# Reading the interface of a minibinder for a bacterial FMN reductase-like protein

The target is a bacterial NADPH-dependent FMN reductase-like domain-containing protein, or possibly one domain of it: MKLKALFLNCTLKKSPETSNTEAFIKHAEKFFKELDVATESVRVVDYDVKFGVTSNEENGDEWPLILEKVKQCDILIYATPIWRGDRGSVAKMVAERFDGVMSEDTTENGQLLTYNKVGGVMVDGNEDGAKKAISSICFDLSEHGFTVPVNAMTYYVGKAGPGPSYIKAGGDKHEFTNNMMLLMVHNLVHVAKVLKENPYPTNVKALKERAGKMSK

The starting design is a 93-residue minibinder: SDEEDRRGLQLLIDEAKRRLAKHEAASAAGQDSEDMLYYNEDFVDSALASIDHFIDQIEEEGNPAFDGILAKLKALRAKVQVFADALAVKLAQ

The predicted pose of the binder on its target:
């Protein structure tokens, strides 16, 4: 069965403003297409996403639209620019909104809706901070129920010191970033296929109950 | 369940229709800056790919419970293609 990858573009820039992170995503989409994986990109700020930690904050909240796209995908990728040596603020807000899935049962065994989905990270900037951003997002992905495979990330930061961003720097020709990107795409697809055929059997409810009894 | 899956797909169809209408309105109002044309192109490319993905899945599975959703996806695809064709003329200029 054909897999689907969803990119959450966490740029601060509303469409149609040019986004370096969008160009970075489009480069990765080519490699997913080579592996016969369908792709979709969502620019989060184009949706009226309310602050909160639930799956629906009501009052015109559009996070449920993005969450439905997440439910339909096999691979989820956070894609964020670097700001202040870390992920952009939109990426943090997305992580906060994903807390909603932790309080909502989606299976009889208490598994999160994300349990058999794969998570990846893309970070772009013109200075340092990529590894810090990646570390924060990988933790968020894992805690929100995604499997994070080996080589599940790529980043572009260019040369040391201030310089042009991904588009103007010709980041699509940057050897290190492309090597990491190809490894990421292939490993995300491999693990997504594995999980689709052999889902986690974990009975989260039963284990939580056991842990609760042990504490008394 | 089939019902939950149909509802999820209906939600995505409704969202795509809303977005298409917004892109069509901007185009009809003459909002044809370079940024707007590439934004419209990105929408069309993503929408056609996503619609084709779901059509392919439903047709491969062959479950009659999805015949109604399949018809809606095909109708939406046709509308997106009409907009895509009009957009291609503008981009060639």
């Amino acid at each position: 069965m054909k897999l689907k990858a969803l990119f959450l573009n966490c740029t601060l820039k509303k469409s149609p403003e040019t986004s370096n992170t969008e160009a970075f995503i489009k480069h990765a989409e080519k490699f997913f297409k080579e592996l016969d994986v369908a792709t979709e990109s969502v620019r989060v700020v184009d949706y009226d996403v309310k602050f909160g930690v639930t799956s629906n904050e009501e009052n015109g909240d559009e996070w449920p639209l993005i969450l439905e796209k997440v439910k339909q995908c096999d691979i989820l990728i956070y894609a964020t620019p670097i700001w202040r040596g870390d992920r952009g603020s939109v990426a943090k807000m997305v992580a906060e909104r994903f807390d909603g899935v932790m309080s909502e049962d989606t299976t009889e065994n208490g598994q999160l809706l994300t349990y058999n989905k794969v998570g990846g990270v893309m970070v772009d900037g013109n200075e340092d901070g990529a590894k810090k951003a990646i570390s924060s997002i990988c933790f968020d992905l894992s805690e929100h129920g995604f499997t994070v495979p080996v080589n599940a990330m790529t980043y572009y930061v260019g040369k040391a010191g201030p310089g042009p961003s991904y588009i103007k720097a010709g980041g699509d020709k940057h050897e290190f970033t492309n090597n990491m990107m190809l490894l990421m795409v292939h490993n995300l697809v491999h693990v997504a296929k594995v999980l689709k055929e052999n889902p986690y059997p974990t009975n989260v409810k039963a284990l939580k109950e056991r842990a609760g009894k042990m504490s008394k | 369940s089939d019902e939950e899956d149909r509802r999820g797909l209906q939600l995505l169809i409704d969202e795509a229709k809303r977005r298409l209408a917004k892109h069509e309105a901007a185009s009809a109002a003459g909002q044809d800056s370079e940024d707007m044309l590439y934004y419209n192109e990105d929408f069309v490319d993503s929408a056609l790919a996503s619609i084709d993905h779901f059509i392919d899945q439903i047709e491969e599975e062959g479950n009659p419970a999805f015949d109604g959703i399949l018809a809606k996806l095909k109708a939406l695809r046709a509308k997106v293609q009409v907009f895509a064709d009009a957009l291609a003329v503008k981009l060639a200029q």

The site spans helices, strands and loops of the target. Binder helix 1 lies against target Y47, L65, E68 and K69. Binder helix 2 runs from the target loop at S15 and P16, past the charged helical residues E22 and K26, to the strands carrying K4 and A38 through S41.

The structures and binding effects described here may be plausible, but all are computed rather than measured. Each round changes the parent sequence, meaning the best design so far, and compares the variant with it.

## Round 1: G8E and R18F

Q: In binder helix 1, G8 grazes target E68, and R18 makes only marginal contact with target Y47, E62 and L65. Do G8E and R18F together hurt binding?

A: Yes, they are predicted to hurt it, and the parent sequence stays. The variant cannot be placed reliably on the target. A new glutamate might be repelled by target E68, but its effect cannot be separated from that of R18F.

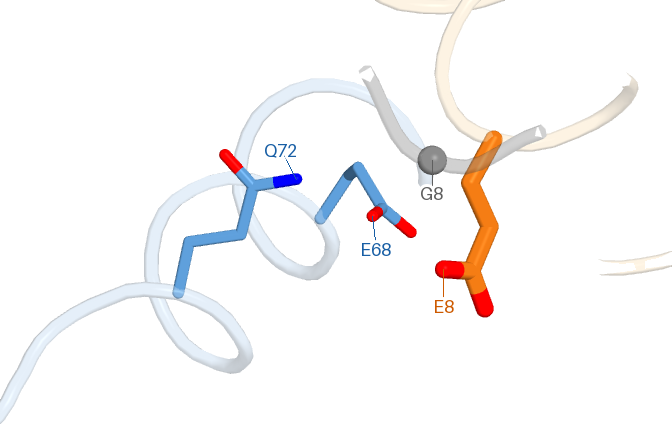
G8E beside target E68 and Q72, with the old side chain in gray, the new one in orange and target residues in blue. Here and below, any dashes link polar atoms that lie close in one sampled model; a bond that most other predictions lack is treated as absent in the text.

## Round 2: E24Q

Q: Binder E24, in helix 1, has no lasting contact with the target. Does E24Q make a better, worse or equivalent binder?

A: A worse binder, by prediction, so E24 stays. The variant's position on the target is uncertain, and the contacts do not explain why removing this charge matters.

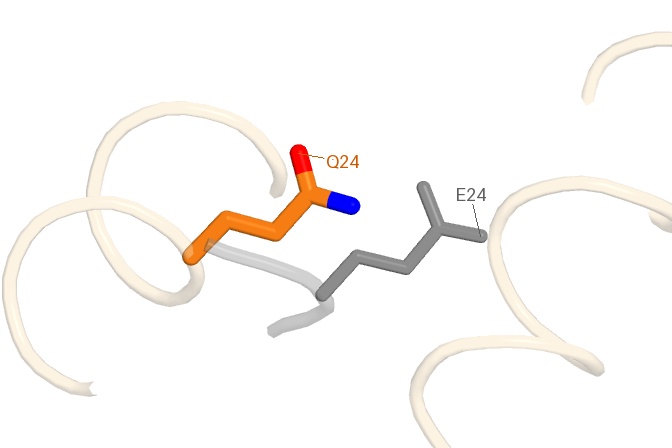
E24Q, with no target residue near enough to be drawn.

## Round 3: L11H

Q: Binder L11, in helix 1, rests against target L65 and E68. What does L11H do to affinity?

A: It lowers predicted affinity and is dropped. No dependable bound arrangement emerges. Leucine offers a nonpolar surface to target L65, and the flatter, more polar histidine probably makes a poorer partner.

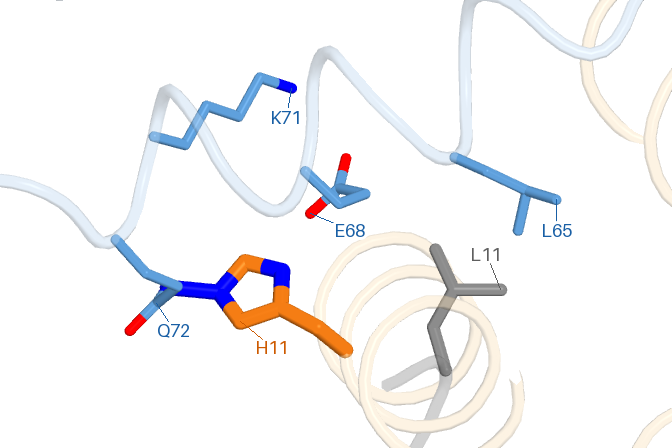
L11H with target L65, E68, K71 and Q72.

## Round 4: G8Y and D42N

Q: Binder G8 just reaches target E68. In helix 2, binder D42 forms a salt bridge with target K26 but also sits near the negative charge of target E22. Would a variant with G8Y and D42N outcompete the parent sequence?

A: No, it is expected to lose, and neither change is kept. Its placement is too uncertain to show new contacts. Tyrosine adds bulk where there was no side chain, while asparagine removes both an attraction and a repulsion. Either change could be responsible.

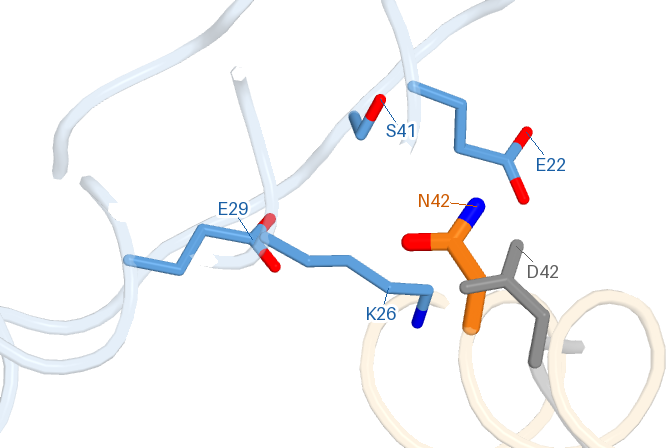
D42N with target E22, K26, E29 and S41.

## Round 5: L12K and E15I

Q: In helix 1, binder L12 leans on target E68. Binder E15 hydrogen-bonds to target Y47, lies against L65 and forms a salt bridge with K69. Do L12K and E15I hurt binding?

A: Yes, modelled binding is weaker, so both are discarded. The variant has no well-defined position on the target. Isoleucine cannot make either of glutamate's polar interactions, and lysine may be repelled by target K69, though the share of each change is unknown.

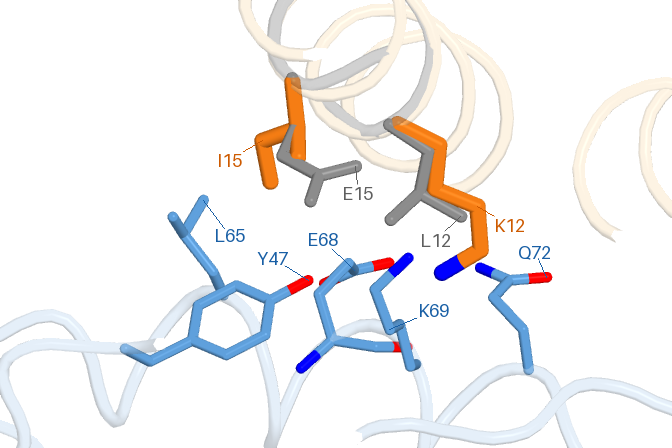
E15I and L12K, overlaid on the parent's pose, with target Y47, L65, E68, K69 and Q72.

## Round 6: H53E

Q: Binder H53, in helix 2, nestles against target K2, K4 and A38. Is the H53E variant better, worse or equivalent?

A: It is computed to be a worse binder, and H53 stays. There is no trustworthy model of the new contacts. Glutamate might seem a natural partner for two lysines, but the result suggests that the fit of the histidine ring is worth more here than an opposite charge.

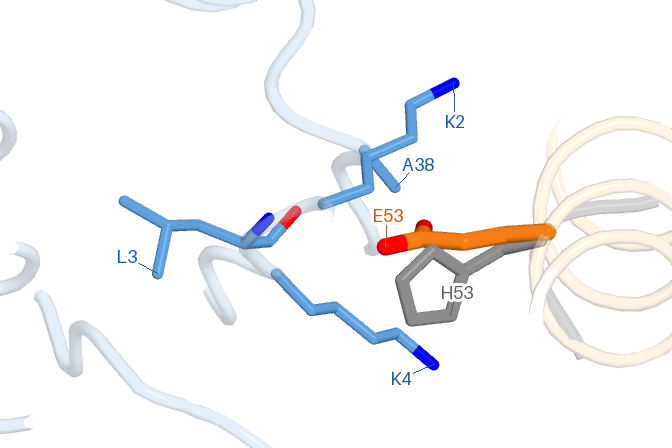
H53E, overlaid on the parent's pose, with target K2, L3, K4 and A38.

## Round 7: E15M

Q: Binder E15 meets target L65 and makes polar links to target Y47 and K69. What does E15M do to affinity?

A: It lowers modelled affinity and is set aside. The binder does not settle convincingly on the target. Methionine is long and could in principle cover target L65, but that probably cannot make up for the missing carboxylate.

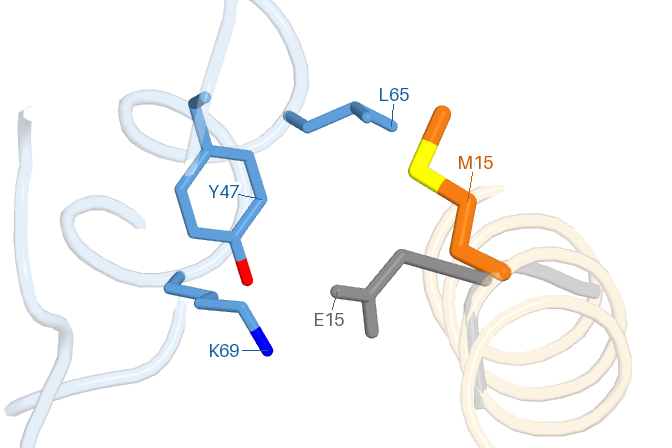
E15M, overlaid on the parent's pose, with target Y47, L65 and K69.

## Round 8: R19Q

Q: Binder R19, in helix 1, only brushes target Y47. Would R19Q outcompete the parent sequence?

A: No, it is predicted to lose, so R19 stays. The variant's binding geometry is unresolved, and so faint an original contact does not explain the loss.

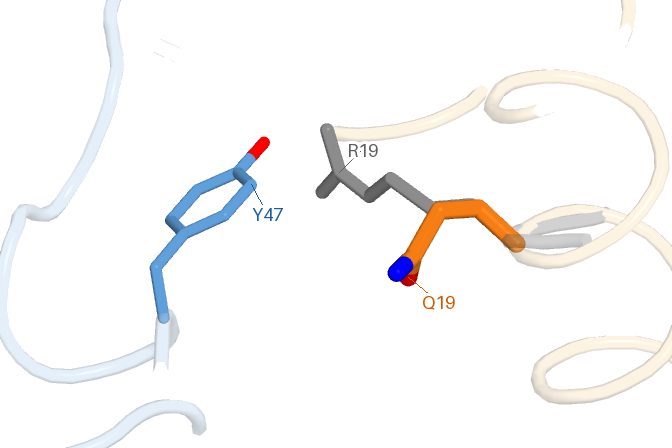
R19Q, overlaid on the parent's pose, beside target Y47.

## Round 9: E15Q

Q: Binder E15 contacts target Y47, L65 and K69, and glutamine is its uncharged counterpart. Does E15Q hurt binding?

A: Yes, predicted binding suffers, and E15 is retained. No reliable complex is obtained. Since glutamine has nearly the same shape and can still form hydrogen bonds, the likely loss is the charge pairing with target K69.

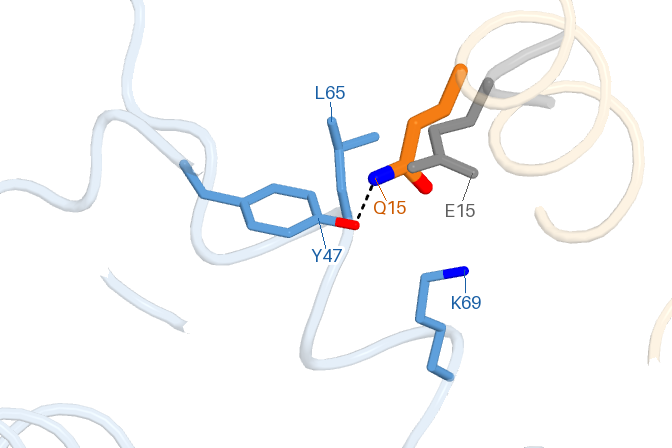
E15Q with target Y47, L65 and K69.

## Round 10: S46N

Q: Binder S46, in helix 2, lightly touches E40 and S41 on a target strand. Does S46N make a better, worse or equivalent binder?

A: A far better binder in the prediction, and it becomes the parent sequence. Binder N46 forms a hydrogen bond to the backbone of target S41. Asparagine extends farther than serine, which probably lets its amide close a gap that the hydroxyl cannot.

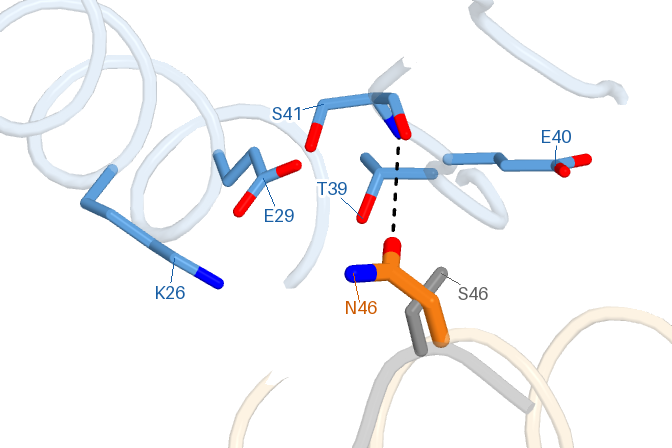
S46N with target K26, E29, T39, E40 and S41.

## Round 11: E15S

Q: In the new parent sequence, binder E15 lies against both Y47 and L65 of the target, keeping its hydrogen bond to Y47 and salt bridge with K69. What does E15S do to affinity?

A: It sharply lowers computed affinity and is rejected. Binder S15 retains only the contact with target L65. Serine has no charge to offer target K69 and appears too short to reach Y47.

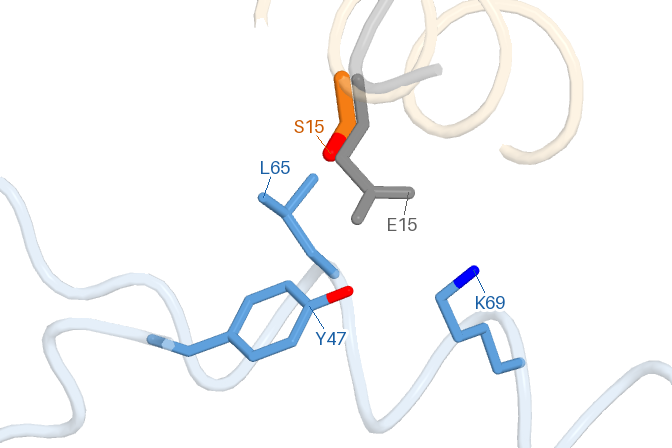
E15S with target Y47, L65 and K69.

## Round 12: A49S

Q: Binder A49, about one turn along helix 2 from N46, skims target T39. Would A49S outcompete the parent sequence?

A: Yes, it is expected to win by a wide margin, and it joins S46N in the parent sequence. Binder S49 hydrogen-bonds to the backbone of target T39. Binder N46 also gains contact with target E40 and another hydrogen bond to S41. The added hydroxyl seems to secure the helix along the strand, helping its neighbour engage too.

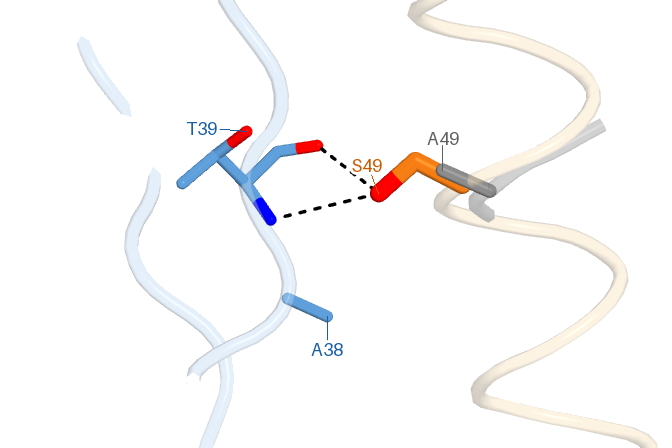
A49S with target A38 and T39.

## Round 13: L12H

Q: Binder L12 sits against E68 on a target helix. Does L12H hurt binding?

A: Yes, it weakens predicted binding, so L12 stays. Binder H12 touches target E68, K69 and Q72, but binder L11 and E15 both lose contact with target L65. Histidine may shift helix 1 away from that nonpolar patch, a cost that its own broader contact does not repay.

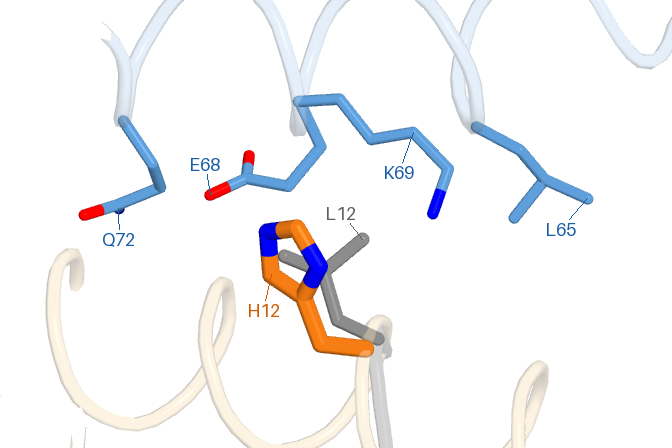
L12H with target L65, E68, K69 and Q72.

## Round 14: R7K and D42T

Q: Binder R7, in helix 1, makes no consistent target contact. Binder D42 pairs with target K26 while lying near the like-charged E22. Do R7K and D42T make a better, worse or equivalent binder?

A: A better binder, as modelled, and both enter the parent sequence. Binder K7 still has no regular partner, whereas T42 hydrogen-bonds to target E22 and K26 and rests against K26. New contacts also link binder L12 to target K69 and binder Y38 to target K26. A neutral hydroxyl can both donate and accept hydrogen bonds, so it plausibly suits these opposite charges without the repulsion. The round does not isolate D42T from R7K, however.

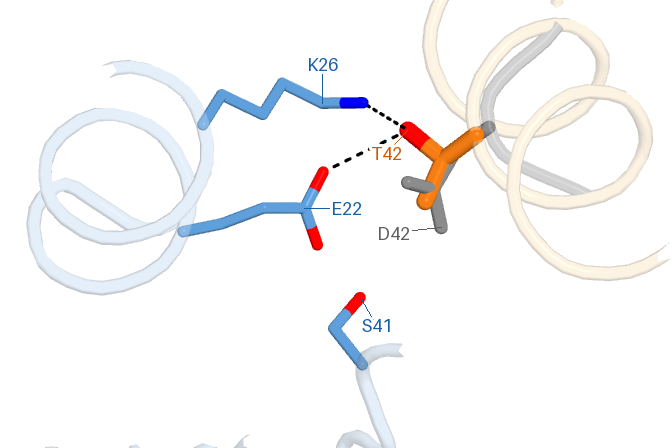
D42T with target E22, K26 and S41.

## Round 15: M36Q and S50T

Q: In helix 2, binder M36 covers target P16, and binder S50 hydrogen-bonds to target K4 and E40. What do M36Q and S50T do to affinity?

A: They greatly lower predicted affinity, and neither is kept. Binder Q36 hardly reaches target P16. Binder T50 keeps serine's hydrogen bonds and also presses against target K4, while binder L12 loses contact with target K69. Polar glutamine may suit the proline ring less well, or threonine's extra methyl group may nudge the binder out of position.

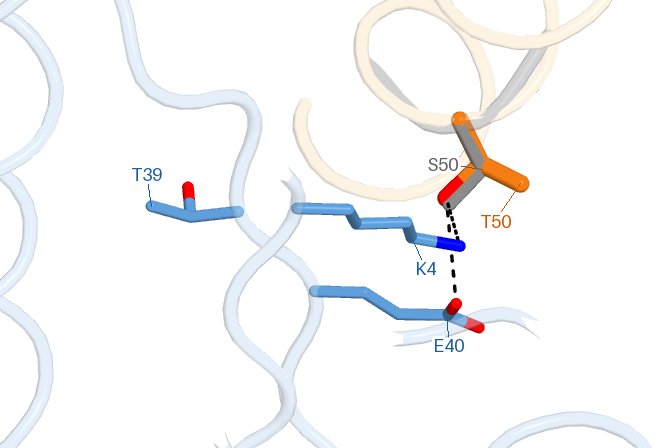
S50T with target K4, T39 and E40.

## Round 16: E15D and N46A

Q: Binder E15 engages target Y47, L65 and K69. Binder N46 lies against target E40 and S41 and hydrogen-bonds to the latter. Would a variant with E15D and N46A outcompete the parent sequence?

A: No, it is predicted to lose heavily, and the parent sequence stands. Binder D15 keeps the hydrogen bond to target Y47 and the contact with L65, but lacks the salt bridge with K69. Binder A46 has no lasting contact, and binder Y38 parts from target E22. Both new side chains are probably too short, and alanine also lacks an amide, but their separate costs are unknown.

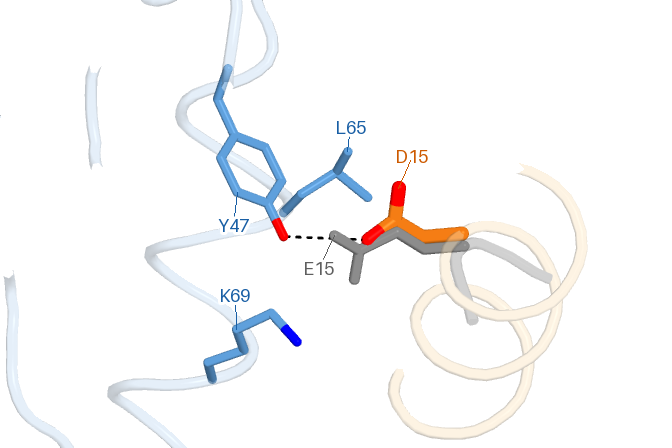
E15D with target Y47, L65 and K69.

## The resulting design

The best design overall carries R7K, D42T, S46N and A49S, and is predicted to bind far better than the start, with a confidently modelled interface.

Its sequence is: SDEEDRKGLQLLIDEAKRRLAKHEAASAAGQDSEDMLYYNETFVDNALSSIDHFIDQIEEEGNPAFDGILAKLKALRAKVQVFADALAVKLAQ

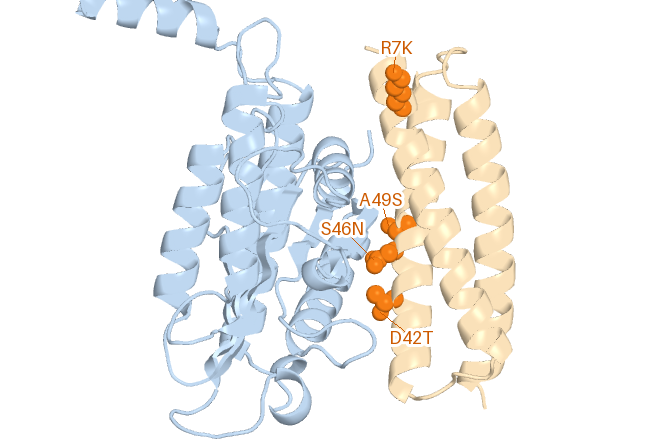
The whole final complex, with the target in pale blue, the binder in pale orange and the side chains that differ from the start as orange spheres.

## What this target wants from a binder

On binder helix 1, the predictions favor glutamate at 15, which has the length and charge to engage target Y47, L65 and K69 together. They also favor leucines at 11 and 12 against the target helix bearing L65, E68 and K69.

On binder helix 2, they favor compact, neutral hydrogen-bonding side chains: asparagine at 46 and serine at 49 for the backbone of target S41 and T39. Threonine at 42 appears to suit target E22 and K26, though it is seen only alongside R7K. Binder H53 is preferred over glutamate against target K4 and A38. Binder M36 and S50 are best retained, though they are only changed as a pair.

The predictions argue against neutralizing or shortening binder E15, placing histidine at 11 or 12, and assuming that binder residues with little or no contact, such as R19 and E24, are free to change.